Changing a minibinder against a Gonium pectorale ankyrin repeat protein

The target is an ankyrin repeat domain-containing protein from Gonium pectorale, possibly just one domain of it.

Target sequence: MRPSNVADAARFSGSVELLGWLRERGCPWDATACEGAAEGGCEEALEWLAERGCPMPGDGSPYVAACRNGDLAMLRCLQRLGVAWGPPGAVFHEAMRADANLAVLRWLLEAGCSFDYVAAREALVPRAEKCSGVAELLEQLGQRWGLREGQR

Starting minibinder: DEEEDEFYDEALYLIHLLFDFARQPHSKEEKEKFLKEQEKRFEKVKKKYPSPLGEKFYEIFQKIMRRV

Backbone model:
Amino acid sequence: MRPSNVADAARFSGSVELLGWLRERGCPWDATACEGAAEGGCEEALEWLAERGCPMPGDGSPYVAACRNGDLAMLRCLQRLGVAWGPPGAVFHEAMRADANLAVLRWLLEAGCSFDYVAAREALVPRAEKCSGVAELLEQLGQRWGLREGQR
Amino acid sequence: DEEEDEFYDEALYLIHLLFDFARQPHSKEEKEKFLKEQEKRFEKVKKKYPSPLGEKFYEIFQKIMRRV
């Protein structure tokens, strides 16, 4: 048995019964299990793993997976469980690369997710031409970046 | 104990086949054929091992099948 068995069970099944069964047999686990739960949109599995002390990723990858899926419920679950965001700006950058929807990007901003303003602006300007909601988001990003930098 | 170990070996093998199948795209016909074949295999495993072990395994299998 290998850690990938637990990760696959979290990703493809979301079954806490299967996860429990694998652990009962001594199947090892690592941070890929929580990544798998986020990829699969399996909040119950993620909570189950966290409650039992499964190692958590430190690089923000579960947030990126939830962003790719457009999964606000998983994003809230990850934050509530205290899952690490990883390097500053990384989750926001990867969410934009994945063409995450507006609701996800707004949620990230409201959650205090760090961002690289120059990169975010470059990624969002083309979308803002087609959607006023994105244009509003771009203004909010500029306001937050301006406050951090002062009046420069 | 040996019987339980044999059950887990068979169950994990069948579950691995489901996971390997789920990793790649398949046509609707390929999915239907695969799922019918796996259903037959899991029915044999369920019948071979007494409840509740066989029943619990079958429920897990059905959850995975719905996600494939």

Nothing here was measured: the structures and all effects on binding are computed predictions.

The first variant, F19E+A22W, leaves computed binding about level. In helix 1 of the binder, Phe19 lies against the target's Asp8, Ala9 and Phe12. Glu19 no longer reaches Ala9 and puts a negative charge near Asp8, while Trp22 meets the target's Phe12 as Ala22 did. The binder shifts, and its Arg23 loses a salt bridge to Asp8. The larger Trp22 may offset an unfavorable glutamate, but the pair cannot be separated. The starting design stays.

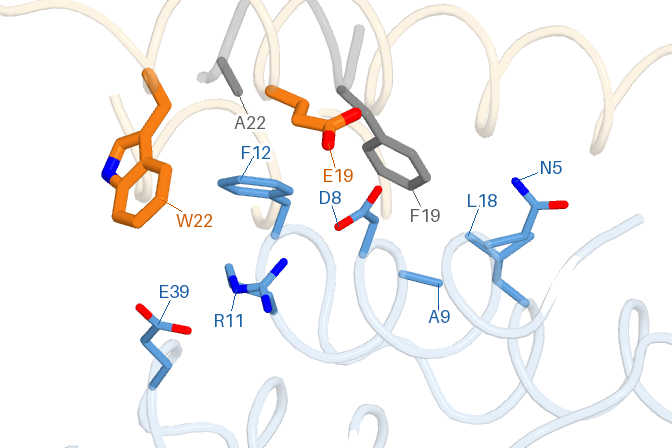
F19E+A22W near the target's Asp8, Ala9 and Phe12, with old side chains in gray, new ones in orange and target residues in blue. Dashes in these pictures mark polar contacts in a single prediction; the description keeps to bonds found in a majority of the models.

L12M brings a predicted gain. The binder's Leu12, in helix 1, only grazes the target's Met1, Trp21 and Leu22, whereas Met12 settles against Leu22. Methionine is longer and unbranched, which probably lets it reach a hydrophobic surface that leucine fits loosely. This becomes the best design so far.

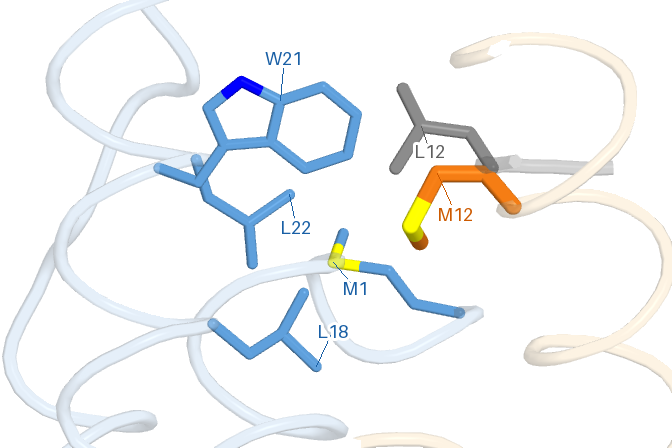
L12M beside the target's Met1, Leu18, Trp21 and Leu22.

Y8I+I64V underperforms the best design so far in silico. In the starting design, Tyr8 in helix 1 rests on the target's Trp21 and Arg25, and Ile64 in helix 3 on Ser13. With both side chains made smaller, the binder cannot be placed reliably, so there are no new contacts to interpret and neither change can be singled out. The pair is dropped.

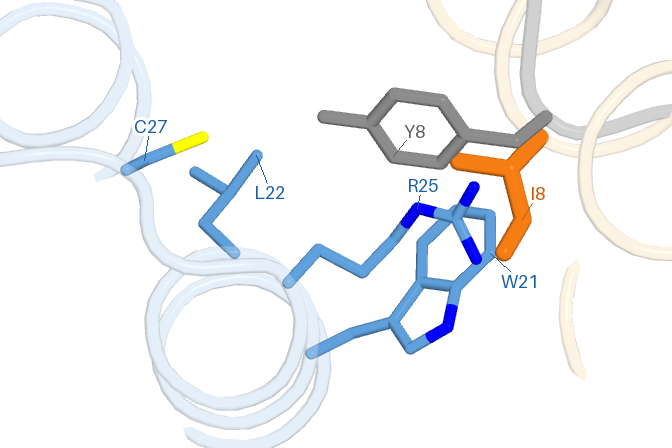
Y8I overlaid on the earlier pose, near the target's Trp21, Leu22 and Arg25.

With F19I, computed binding goes down. Ile19 still touches the target's Asp8 and Phe12 but misses Ala9. As the binder moves, its Ala22 leaves Phe12 and its Arg23 loses the salt bridge to Asp8. A short, branched side chain seems a poor substitute for the flat ring here, even though it is hydrophobic. Phe19 stays.

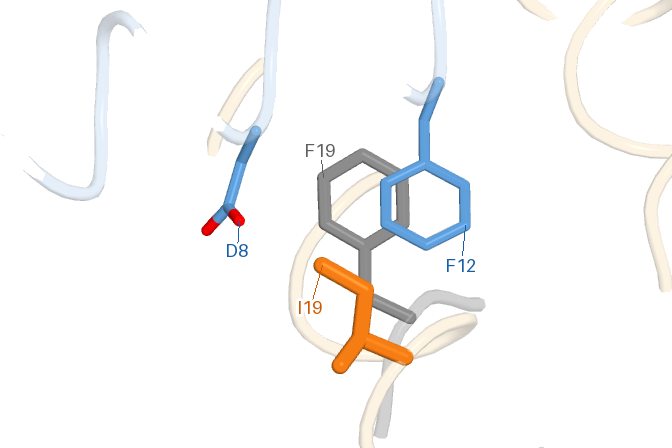
F19I with the target's Asp8 and Phe12, the old binder overlaid on the new pose.

D5E makes no real predicted difference. Near the start of helix 1, either acid forms a salt bridge with the target's Arg25, whose flexible side chain can presumably accommodate both lengths. Asp5 is retained.

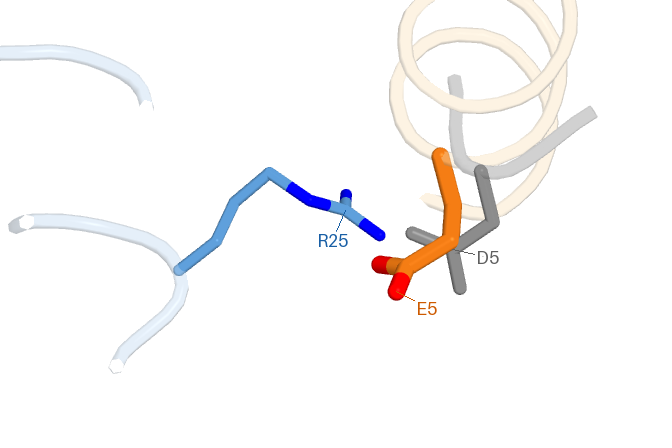
D5E beside the target's Arg25.

R23V is disfavored by the calculation. The binder's Arg23, in helix 1, pairs with the target's Asp8 and leans on Phe12, though it also lies near the positive Arg2 and Arg11. Valine removes that possible repulsion but has neither the charge nor the reach of arginine, and the variant has no dependable binding pose. The favorable contacts appear to matter more, and Arg23 stays.

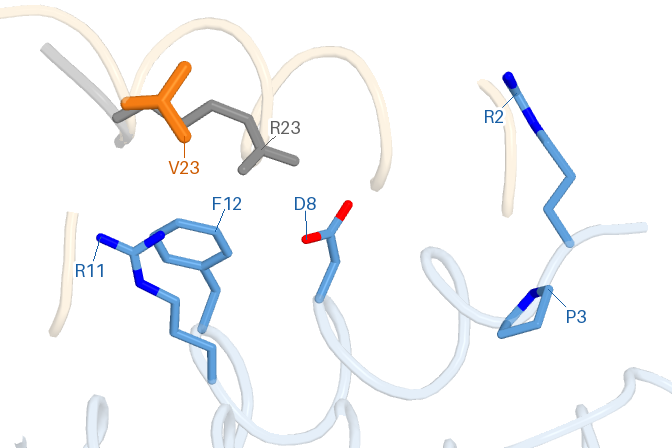
R23V among the target's Arg2, Asp8, Arg11 and Phe12.

For D20Y, the predicted effect is negative. Asp20 in the binder's helix 1 makes a salt bridge with the target's Arg2, while Tyr20 finds no lasting partner. Contacts gained elsewhere, from the binder's His16 to Asn5 and Arg67 to Phe12, apparently do not make up for the lost charge pair. The change is discarded.

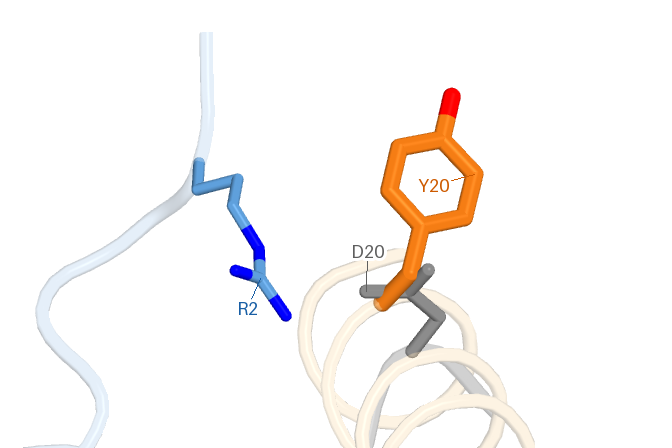
D20Y beside the target's Arg2.

H16F+L53P outperforms the best design so far in silico. His16 in helix 1 hydrogen bonds to the target's Asn5, and Phe16 trades that bond for packing against Asn5 and Leu22. The binder's Met12 also gains Leu18, and its Arg23 hydrogen bonds to Ser4 while leaving Phe12. Position 53 is in a binder loop and has no consistent target contact with either side chain. Added hydrophobic contact from Phe16 is a plausible explanation, but proline could also help by stiffening the loop. Both changes are carried forward.

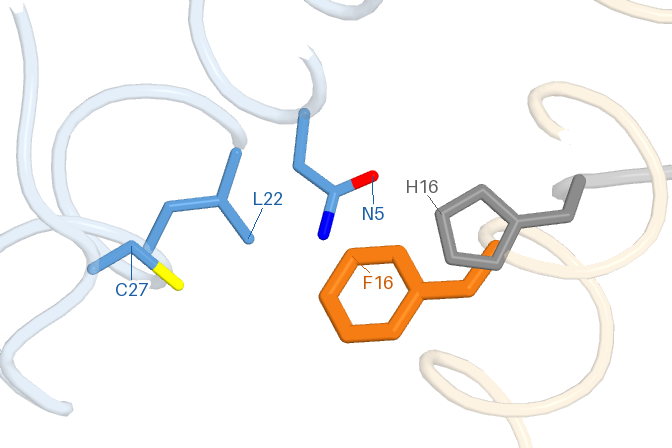
H16F near the target's Asn5, Leu22 and Cys27.

F19Y causes a large predicted loss. Tyrosine adds only a hydroxyl to the binder's Phe19, yet the complex can no longer be modelled with confidence. The ring's site against the target's Asp8, Ala9 and Phe12 may leave no room for that group at its tip, or no good hydrogen bond partner. Phe19 is kept.

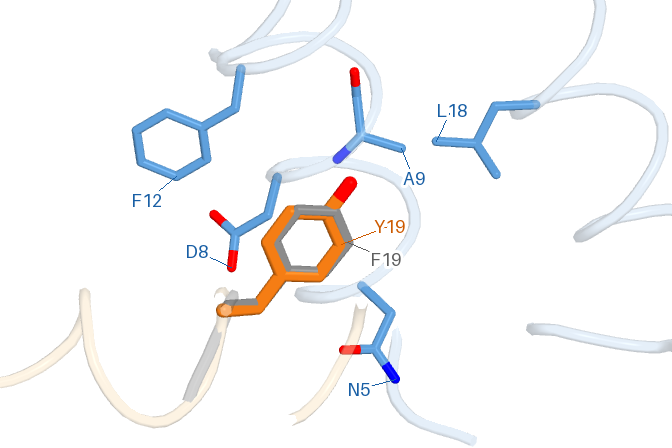
F19Y overlaid on the earlier pose, among the target's Asn5, Asp8, Ala9, Phe12 and Leu18.

Computed binding also falls with F19G. Without a side chain, binder position 19 loses the target's Asp8 and Ala9 and only brushes Phe12. The binder shifts, taking its Phe16 off Asn5 and Leu22 and its Met12 off Trp21. The ring probably helps seat the surrounding helix, which glycine may also destabilize. This variant is set aside.

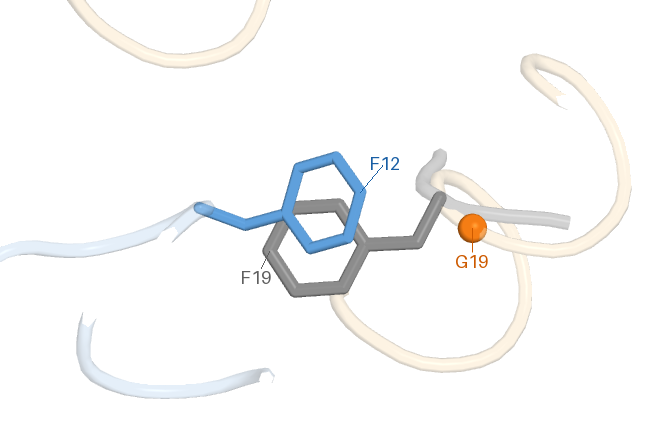
F19G beside the target's Phe12, the old binder overlaid on the new pose.

Y8I, this time alone, is favored by the calculation. In the best design so far, the binder's Tyr8 touches only Trp21 on the target. Ile8 sits among Met1, Asn5, Trp21, Leu22 and Arg25, suggesting that a compact aliphatic side chain nestles in better than the long ring. The pose changes as well: the binder's Glu4 forms a salt bridge with Arg25 and its Phe7 reaches Trp21, while its Met12 and Phe16 give up some contacts. Ile8 joins the best design so far.

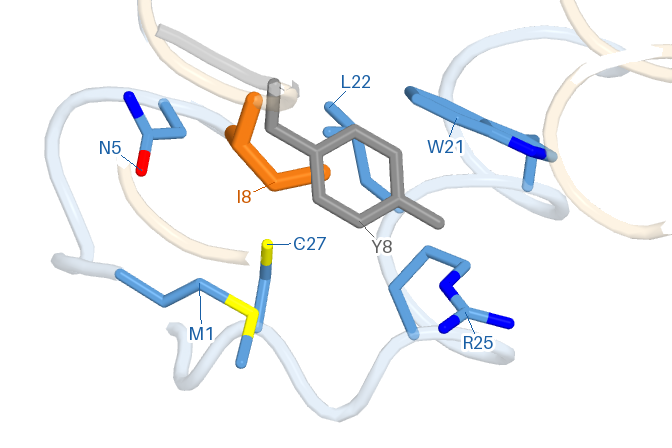
Y8I among the target's Met1, Asn5, Trp21, Leu22 and Arg25, the old binder overlaid on the new pose.

With E59K+I64V, both in helix 3, computed binding goes up. Ile64 contacts the target's Ser15 and Leu18, and the smaller Val64 contacts Ser13 and Leu18. The binder shifts again, bringing its Met12 onto Met1 and Asn5 in place of Ile8, and its Phe19 onto Asp8. Neither Glu59 nor Lys59 holds a target contact, though the charge reversal could act at a distance, so the credit cannot be assigned. Both changes are kept. The design now contains Y8I and I64V, the pair that underperformed earlier, which suggests that their effect depends on the rest of the binder.

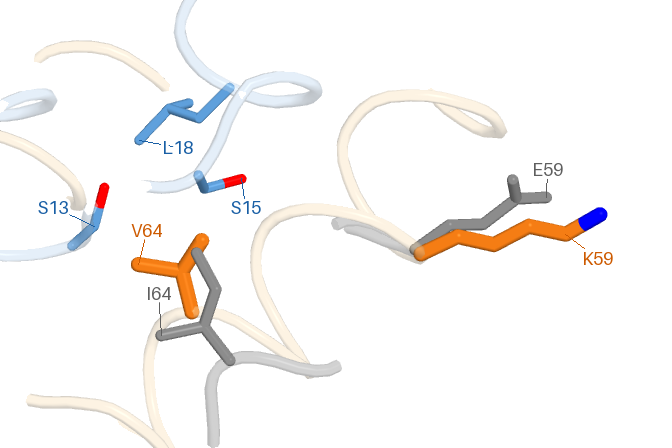
E59K+I64V, with the target's Ser13, Ser15 and Leu18.

R23M+V64G sends computed binding down sharply. Methionine cannot reproduce the salt bridge from the binder's Arg23 to the target's Asp8, and glycine removes the side chain with which Val64 meets Ser13 and Leu18. No trustworthy pose emerges. Both helices lose a point of attachment, and either loss could be responsible. Neither change is adopted.

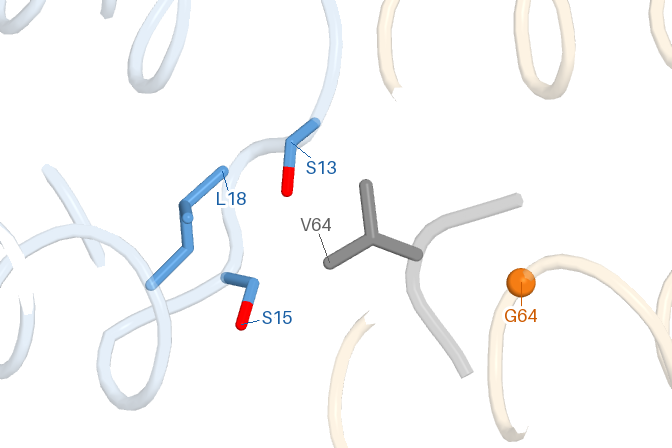
V64G near the target's Ser13, Ser15 and Leu18.

F19I+R67K is strongly disfavored by the calculation. By now the binder's Phe19 spans the target's Asp8, Ala9, Phe12, Ser13 and Leu18, and Ile19 retains only Asp8 and Phe12. In helix 3, Arg67 hydrogen bonds to the backbone of the target's Ser13 and rests on Ser15, whereas Lys67 lies against Phe12. The binder's Met12 and Val64 lose contacts too. The earlier F19I result makes isoleucine the likelier cause, and the pair is dropped.

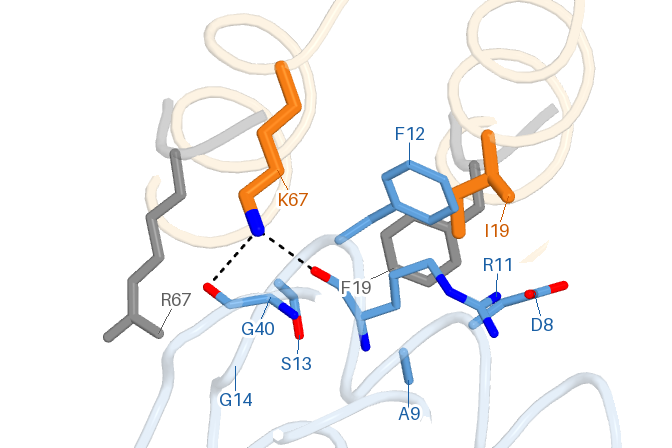
F19I+R67K near the target's Asp8, Ala9, Phe12 and Ser13.

The predicted effect of E6R+F19I is strongly negative. Binder position 6, in helix 1, has no persistent target contact as either glutamate or arginine. Ile19 again gives up the target's Ala9, Ser13 and Leu18. The binder shifts and its Asp9 gains a salt bridge to Arg25, but its Phe7 leaves Trp21. An indirect effect of Arg6 is possible, though the repeated losses point to the missing ring. The best design so far is unchanged.

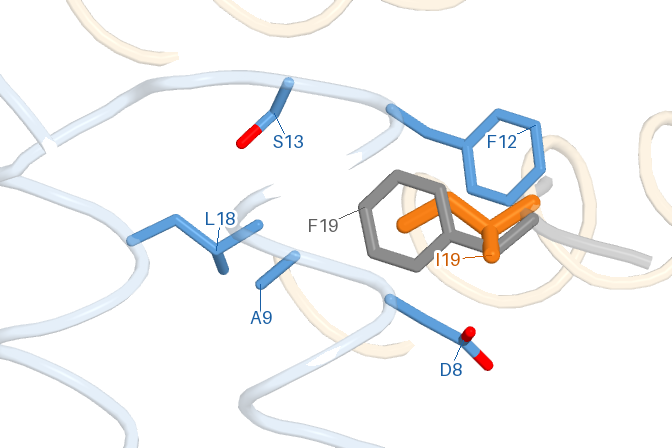
F19I among the target's Asp8, Ala9, Phe12, Ser13 and Leu18.

I60N underperforms in silico by a wide margin. Ile60 in the binder's helix 3 sits against the target's Glu17, Leu18 and Trp21, and with asparagine there the binder's placement becomes uncertain. A polar amide is probably costly to bury against leucine and tryptophan, and asparagine is also less suited to a helix. Ile60 stays.

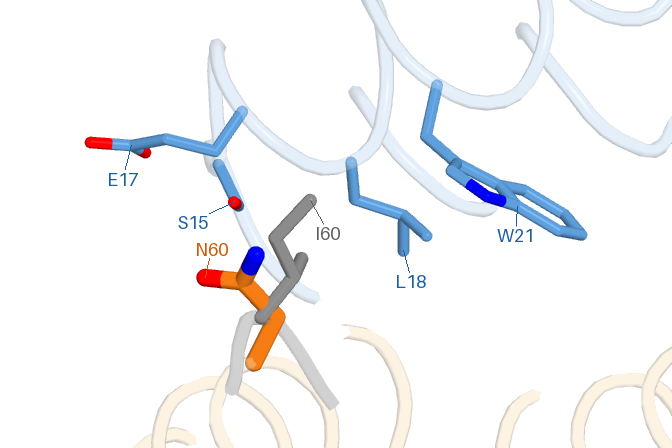
I60N overlaid on the earlier pose, near the target's Glu17, Leu18 and Trp21.

R67K alone leaves computed binding essentially unchanged. Lys67 loses the hydrogen bond to the target's Ser13 backbone and merely skims that residue, and the binder's Val68 comes off Phe12. These contacts seem dispensable, which supports F19I as the main source of the loss in F19I+R67K. Arg67 is retained.

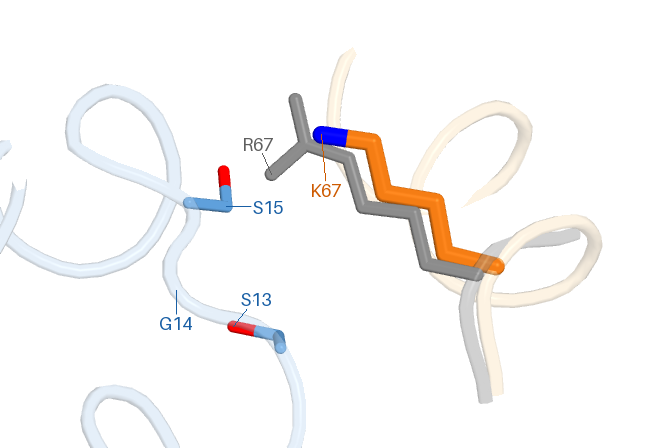
R67K beside the target's Ser13, Gly14 and Ser15.

The best design overall carries Y8I+L12M+H16F+L53P+E59K+I64V. Its predicted binding is far better than that of the starting design, and its interface is modelled with confidence.

Final minibinder: DEEEDEFIDEAMYLIFLLFDFARQPHSKEEKEKFLKEQEKRFEKVKKKYPSPPGEKFYKIFQKVMRRV

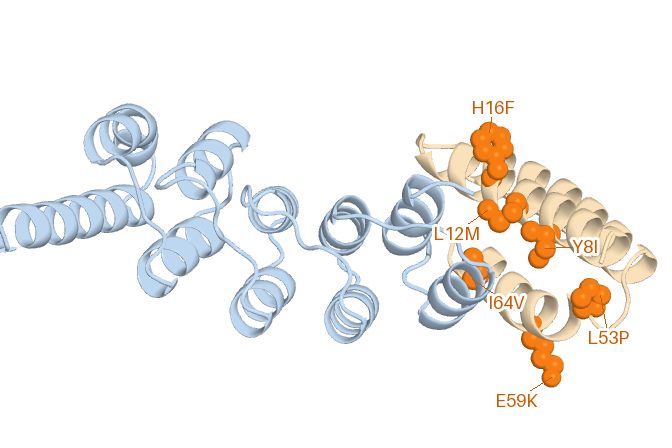
The whole final complex, with the target in pale blue, the binder in pale orange and side chains that differ from the start as orange spheres.

Against this target, the predictions favor hydrophobic side chains from helices 1 and 3 that fit closely around the target's Phe12, Leu18, Trp21 and Leu22. Binder position 19 prefers phenylalanine: isoleucine, glycine and tyrosine all do worse, and glutamate breaks even only in a variant that also has Trp22. Position 60 favors a nonpolar side chain such as isoleucine against Leu18 and Trp21. Methionine suits position 12, and isoleucine suits position 8 in the later design. Valine fits at 64, although its gain is shared with E59K. Phe16 likewise improves the prediction only as part of a pair, and is not among the final design's main contacts.

Around that hydrophobic center, the predictions favor keeping the binder's Arg23 opposite the target's Asp8, and Asp20 for its modelled pairing with Arg2 earlier in the run. Position 5 accepts either acid and position 67 either arginine or lysine. The things to avoid are removing or hydroxylating the ring at 19, putting a polar side chain such as asparagine at 60, and trading the charges at 20 and 23 for uncharged side chains.